A nanobody against the Rv0078-like C-terminal domain

A helical surface that mixes leucine, methionine and phenylalanine with arginine and glutamate poses a double problem: a binder must cover nonpolar patches without depriving nearby charges of partners. The target here was such a surface, on a Mycobacterium transcriptional regulator Rv0078-like C-terminal domain-containing protein.

Target sequence: MGRMAPDRHALGLGLLVGALERGMAAGVIQRVPLPPLSHLLLAALTESALQIADATDKDRTRVEVERAFMALLEGLRV

Starting nanobody: QVQLVETGGGLVQPGGSLRLSCTASGYPLLIEIDNWVRQAPGKGLEWLSGISSTGSIIYYVDSVKGRFTISRDNAKNTLYLQMNSLQPDDTAVYFCARGLFPKKPDLFDYWGQGTQVTVSS

The predicted pose of the binder on its target:
């Protein structure tokens, strides 16, 4: 049994869930199971923050991570 | 909770310029987009422009390309809209707004109070 994260583990989880739900309802993004999608995206955001924190060139890393994340979100579009 | 506050609106003559500012109380998440939206008298919301949190990705509606420039200064947590060659049909209340998806005002989570721009002789 793994460690269970609370529903609002990070400040951004509620924001992310709401935005994804509205995007699905509006037909902007694909309808997929919302809880696992939200947790996967939150994990990716957390990893992104760690990469930036550990980077020698934080500004460049921030831009690169931003572009990678935007590409992931684009993959969700209908 | 994020608060957004617009400033810089006013009365300007046709052909003139204004720069709007939007100061935020909180830094955007990496995947959030900051946007400018306007509402002309008796009209619906019109999305104008969006910018990513780093400033590296920028969007415009076609009708304002070449006249309006969005930018941000992350040290000041401030978003800008430089508006040039203003005409009377640019008269509107201008809002800044923040959300995960650009171009869709119905999906924006945080809104400023708006600032009035009036273009008139």
């Amino acid at each position: 049994m793994g460690r269970m994260a609370p529903d609002r583990h990070a400040l951004g989880l509620g924001l992310l869930v709401g935005a994804l739900e509205r995007g699905m309802a509006a037909g902007v993004i694909q309808r997929v199971p919302l809880p696992p999608l939200s947790h996967l995206l939150l994990a990716a955001l957390t990893e992104s923050a760690l990469q930036i924190a550990d980077a020698t060139d934080k500004d460049r890393t921030r831009v690169e991570v931003e572009r990678a994340f935007m590409a992931l979100l684009e993959g969700l579009r209908v | 909770q994020v608060q957004l506050v617009e400033t810089g609106g006013g009365l300007v003559q046709p052909g003139g310029s204004l720069r709007l500012s939007c100061t935020a109380s909180g830094y955007p998440l990496l995947i959030e987009i900051d946007n400018w939206v306007r509402q002309a008298p008796g009209k619906g919301l019109e999305w104008l422009s969006g910018i990513s949190s780093t400033g590296s990705i920028i969007y415009y509606v076609d009708s304002v390309k070449g006249r309006f420039t969005i930018s941000r200064d992350n040290a000041k947590n401030t978003l800008y809209l430089q508006m040039n060659s203003l005409q009377p049909d640019d008269t509107a209340v201008y809002f800044c707004a923040r959300g995960l998806f650009p171009k869709k005002p119905d999906l924006f989570d945080y809104w400023g109070q708006g600032t009035q721009v009036t273009v008139s002789s």

All structures and effects on binding were computed, not measured. Numbering is sequential along each chain and follows no antibody scheme.

In the starting model, the binder's CDR1 lay against a nonpolar patch including target Leu45, Phe69, Met70 and Leu73. In CDR2, Ser52, Ser53, Thr54 and Ser56 hydrogen-bonded to target Glu66, while CDR3 reached from target Leu16 to Ile29. This design served as the first lead.

The first step changed Leu30 to Pro, Ile33 to Glu and Asp109 to Ser. Leu30 had touched target Val65 and Glu66, Ile33 had touched target Met70, and Asp109 had formed a salt bridge with target Arg22. Together the changes greatly weakened the predicted interaction. No reliable pose emerged, perhaps because they constrained the backbone, put charge beside methionine and removed an ion pair.

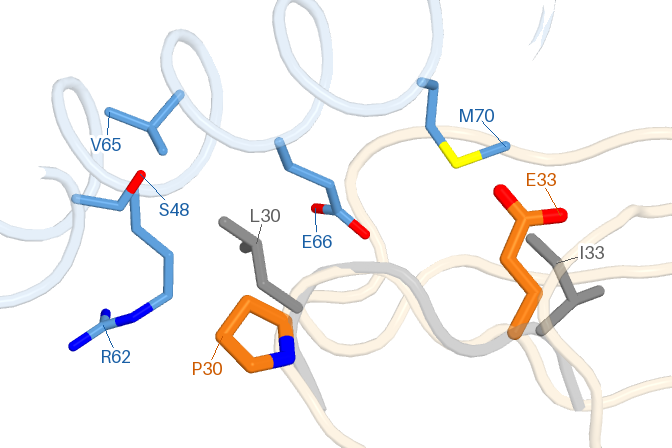
Leu30 to Pro and Ile33 to Glu near target Val65, Glu66 and Met70, with old side chains gray, new ones orange and target residues blue. Dashes in these pictures mark polar contacts in a single prediction; the discussion ignores those that don't recur across predictions.

Next came Glu32 to Gln, Thr54 to Asn and Tyr110 to Ile. Thr54 had rested against target Arg62 and Val63 while bonding to Glu66; Tyr110 had grazed target Leu15, and Glu32 had no steady partner. Following these changes, the modelled complex was far less stable. Its pose was uncertain, with disruption around Glu66 one plausible cause.

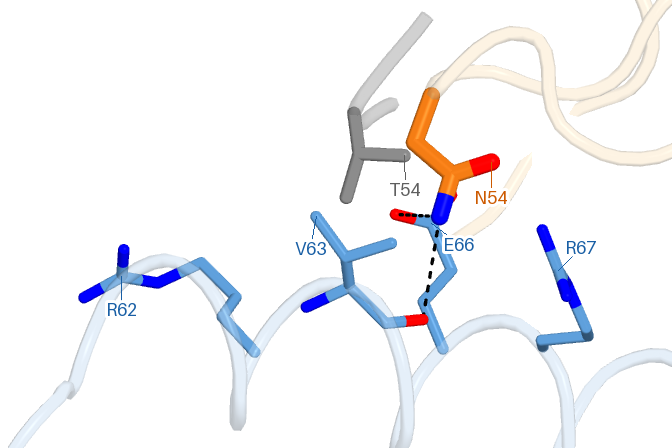
Thr54 to Asn beside target Arg62, Val63 and Glu66.

Binding was then evaluated for Ser52 to Asn, Thr54 to Trp and Asp109 to Leu, replacing partners of target Glu66 and Arg22. The combination badly hurt predicted binding. The binder could not be placed confidently, possibly because both target charges had lost suitable partners.

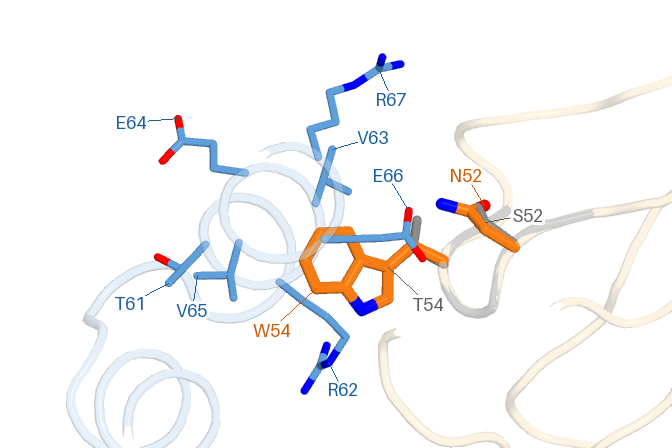
Thr54 to Trp and Ser52 to Asn, laid onto the earlier pose near target Arg62 and Glu66.

The fourth step changed Lys104 to His, where the lysine had only brushed target Val28. If tested, this variant was expected to come out far ahead, and it became the current lead. Histidine packed against Val28, suggesting that a compact ring suited that small nonpolar surface better than a flexible, charged chain.

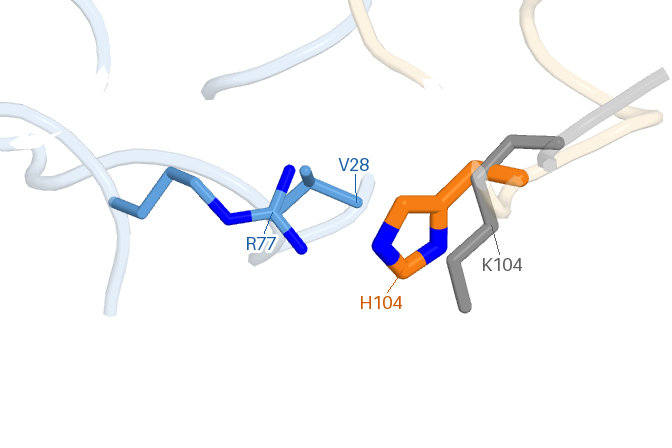
Lys104 to His beside target Val28 and Arg77.

Ile31 to Phe, Ser56 to Gly and Leu107 to Asp followed. Ile31 had contacted target Leu45, Phe69 and Leu73; Ser56 had bonded to target Glu66 and Arg67; Leu107 had covered target Arg22, Gly23 and Val28. For this variant, computed binding strength shrank sharply. Phe31 reached target Gly12 and Leu16 but left Leu73, Gly56 kept only the backbone bond to Arg67, and neither Asp107 nor His104 packed against Val28. The losses apparently outweighed new packing by binder Leu100 and Phe101.

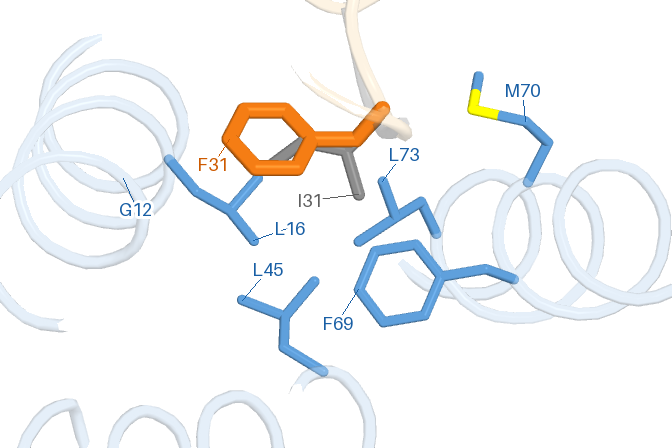
Ile31 to Phe among target Gly12, Leu16, Leu45, Phe69 and Leu73.

The sixth step changed Leu30 to Ile and Asp106 to Glu. Leu30 had leaned on target Glu66, and Asp106 had skimmed target Ala26. With both changes in place, the binder was predicted to bind better, and it became the current lead. Ile30 added target Phe69, binder Phe101 gained target Val28, and Glu106 had no lasting contact. Extra nonpolar packing may explain the gain, although neither change was isolated.

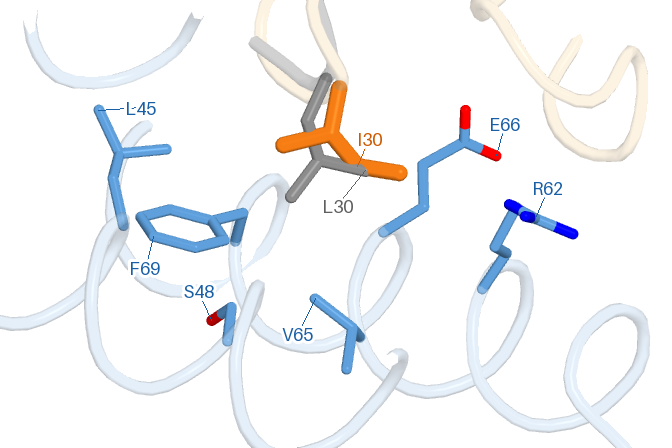
Leu30 to Ile near target Glu66 and Phe69.

Lys103 to Arg altered a residue with no steady target contact. It left the predicted interaction essentially alone and was not kept. Arginine also found no partner, consistent with an exposed position, though binder Ile30 gained target Arg62 and Phe101 lost target Val28.

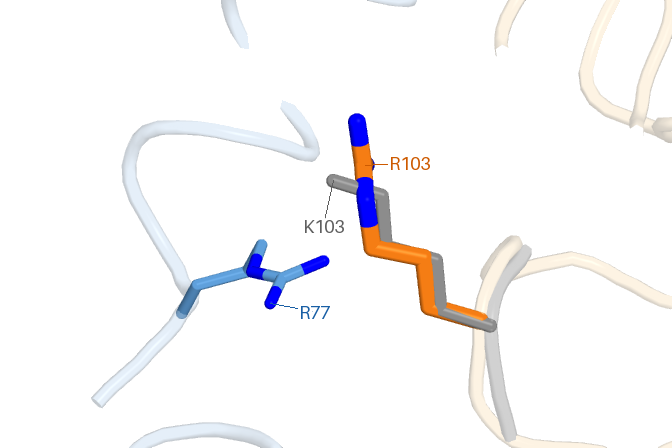
Lys103 to Arg near target Arg77.

The eighth step paired Ile31 to Phe with Ile33 to Phe. The former isoleucine had touched target Leu45, Phe69 and Leu73, the latter Met70. Afterward, the modelled complex was less stable. Phe31 again traded Leu73 for Gly12 and Leu16, Phe33 stayed on Met70, and binder Ser52 lost its packing against target Glu66. The larger rings may have fitted this patch less comfortably.

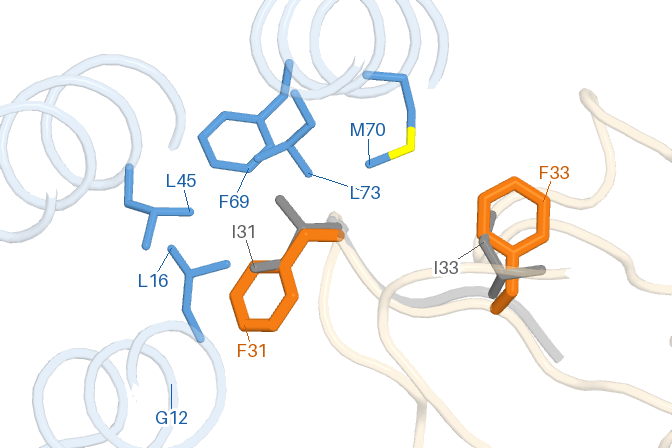
Ile31 to Phe and Ile33 to Phe near target Leu45, Phe69 and Met70.

Pro28 to Glu, Leu29 to Phe and Leu100 to Trp were evaluated together. Pro28 had lacked a steady partner, Leu29 had grazed target His9, and Leu100 had touched target Ala19. The set helped predicted binding and gave a new lead. The pose shifted: Glu28 made a backbone hydrogen bond with target Arg8, Phe29 met target Gly12 and Leu45, and Trp100 lay against target Leu15, Leu16 and Leu73. Binder Tyr27 engaged target Arg8 and Leu11, while Ile31 gave up Leu45 and Leu73. Broader coverage probably contributed, but the credit belonged to the group.

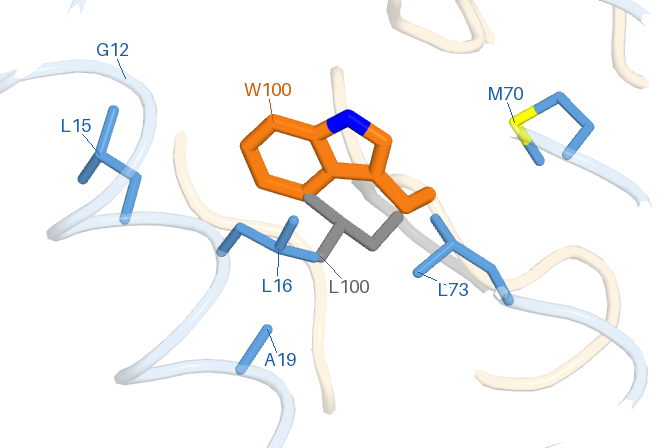
Leu100 to Trp among target Leu15, Leu16, Ala19 and Leu73.

The tenth step changed Phe29 to Tyr and Phe101 to Val. Phe29 had touched target Gly12 and Leu45, and Phe101 had sat among target Leu16, Leu20, Ile29, Leu73 and Arg77. In a test, the variant would be expected to fall far behind the current lead. Tyr29 exchanged Leu45 for target Leu15, and Val101 only skimmed target Ile29 and Arg77. Valine was probably too small, and the added hydroxyl may have been unwelcome.

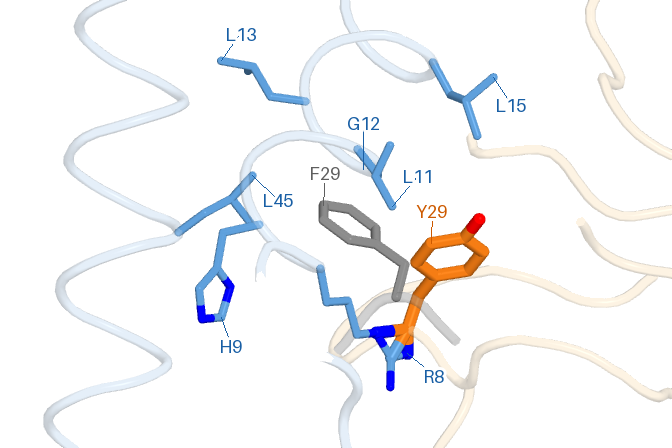
Phe29 to Tyr near target Gly12, Leu15 and Leu45.

Ser56 to Lys, Phe101 to Gln and Asp109 to Ile came next. Ser56 had engaged target Val63, Glu66 and Arg67, Phe101 the same leucine-rich cluster, and Asp109 target Leu15 and Arg22. Predicted binding strength fell steeply for this variant. No dependable pose remained, plausibly because each change removed chemistry matched to its surroundings.

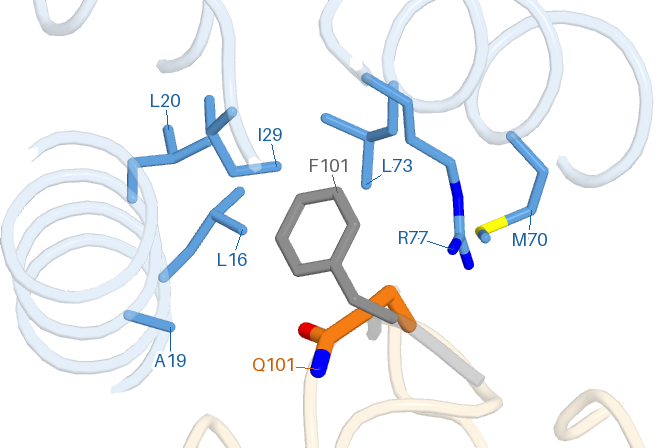
Phe101 to Gln, laid onto the earlier pose among target Leu16, Leu20, Ile29 and Leu73.

The twelfth step changed Thr54 to Ile, removing a hydroxyl bonded to target Glu66, and Phe101 to Asp, removing the ring from the target's leucines. With these in place, the binder was predicted to bind far worse. Its placement was unresolved; a lost hydrogen bond and a charge amid nonpolar residues could each have been costly.

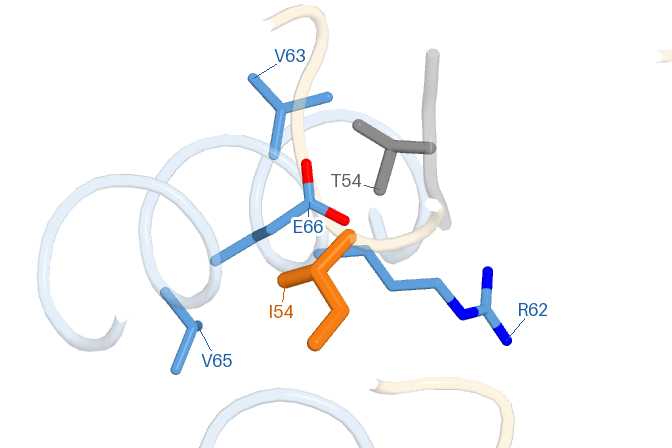
Thr54 to Ile, laid onto the earlier pose beside target Arg62, Val63 and Glu66.

Tyr27 to Arg was then combined with Ile57 to Leu. Tyr27 had bonded to the target backbone at Arg8 and Gly12 and touched Leu11; Ile57 had rested on target Arg67 and Met70. The pair left the computed interaction about the same and was not adopted. Leu57 kept the old partners, whereas Arg27 held none. New contacts from binder Trp100 to target Gly12 and Phe69 may have compensated.

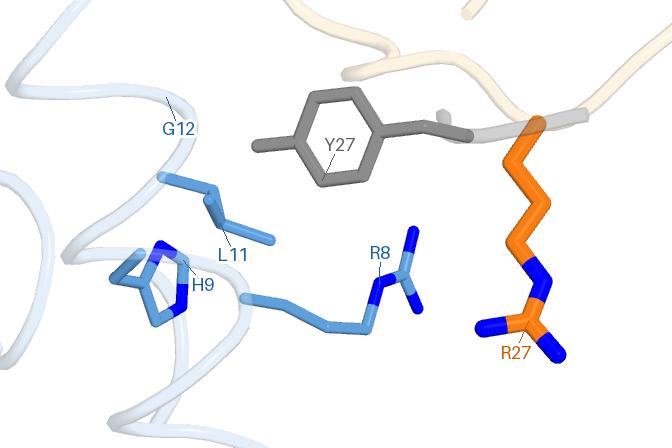
Tyr27 to Arg near target Arg8, Leu11 and Gly12.

The fourteenth step changed Glu28 to Ile, Thr54 to Ser and Asp109 to Glu, at positions bonded to target Arg8, Glu66 and Arg22, respectively. Following it, the predicted complex was less stable. Ile28 lost Arg8, while Glu109 preserved the salt bridge. Ser54 kept its hydrogen bonds but lost its packing, hinting that threonine's methyl group was useful too.

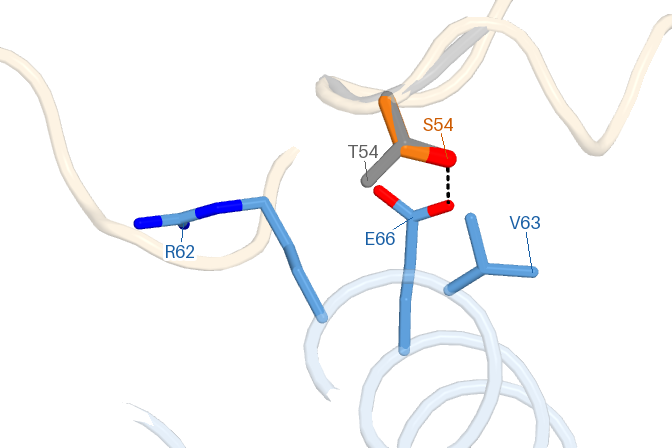
Thr54 to Ser beside target Arg62, Val63 and Glu66.

Binding was next evaluated for Phe29 to Leu, Trp100 to Leu and His104 to Tyr. On the target, Phe29 had covered Gly12 and Leu45, Trp100 had spanned Leu15, Leu16 and Leu73, and His104 had touched Val28. The changes hurt predicted binding severely. Leu29 retained only Leu45, and Leu100 only Leu16. Tyr104 kept Val28 and added target Arg77, apparently too little to offset the lost aromatic surface.

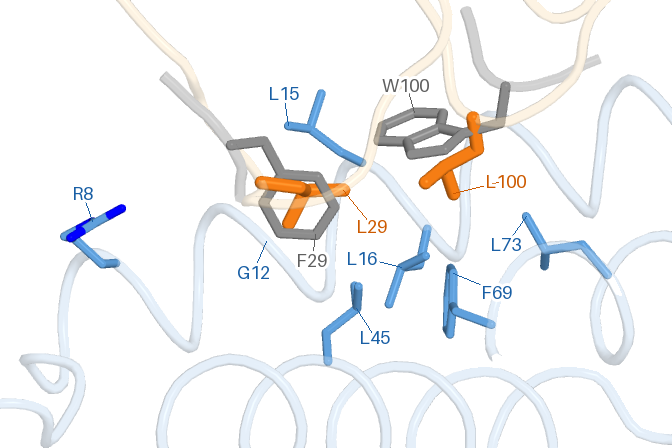
Trp100 to Leu and Phe29 to Leu near target Gly12, Leu15, Leu16 and Leu45.

Lys103 to Arg was tried again, the lysine still lacking a steady partner. If tested, it was expected to come out level with the current lead, which stayed. Arg103 approached the like charge of target Arg77, and binder Pro102 and Tyr27 lost hydrogen bonds. Added Trp100 contacts with target Gly12 and Phe69 may have balanced this.

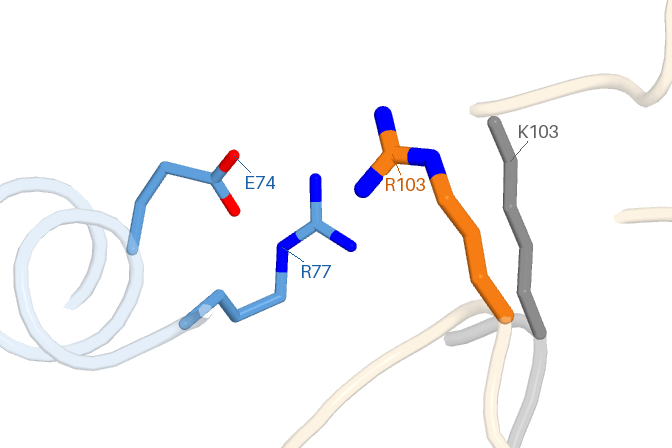
Lys103 to Arg near target Glu74 and Arg77.

The best design was thus the lead from the ninth step, carrying Pro28 to Glu, Leu29 to Phe, Leu30 to Ile, Leu100 to Trp, Lys104 to His and Asp106 to Glu. Its interface was modelled confidently, and it was predicted to bind far better than the start.

Final sequence: QVQLVETGGGLVQPGGSLRLSCTASGYEFIIEIDNWVRQAPGKGLEWLSGISSTGSIIYYVDSVKGRFTISRDNAKNTLYLQMNSLQPDDTAVYFCARGWFPKHPELFDYWGQGTQVTVSS

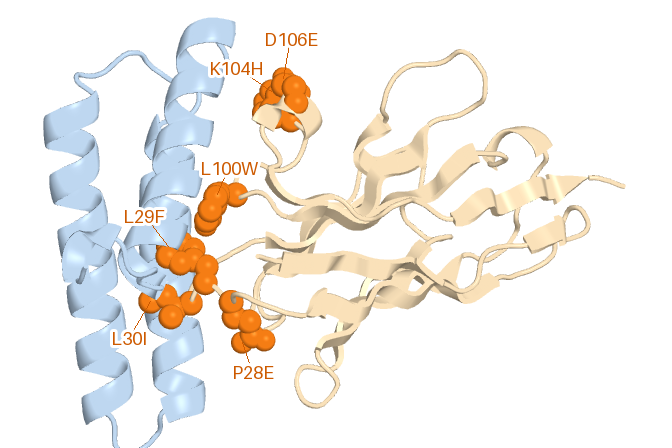
The final complex, with the target pale blue, the binder pale orange and side chains differing from the start as orange spheres.

The predictions favored aromatic binder residues over the target's nonpolar surface: Phe29, Trp100, Phe101 and His104, the only one whose benefit was isolated. They also favored Ser52, Thr54 and Ser56 around target Glu66, an acid at binder position 109 facing target Arg22, and aliphatic side chains at binder positions 30, 31, 33 and 107. Binder positions 27, 57 and 103 tolerated the replacements tried. With the caution that these changes came in groups, the predictions argued against phenylalanine at 31, small or polar residues at 101, charge at 33 or 107, and removal of the CDR2 hydroxyls.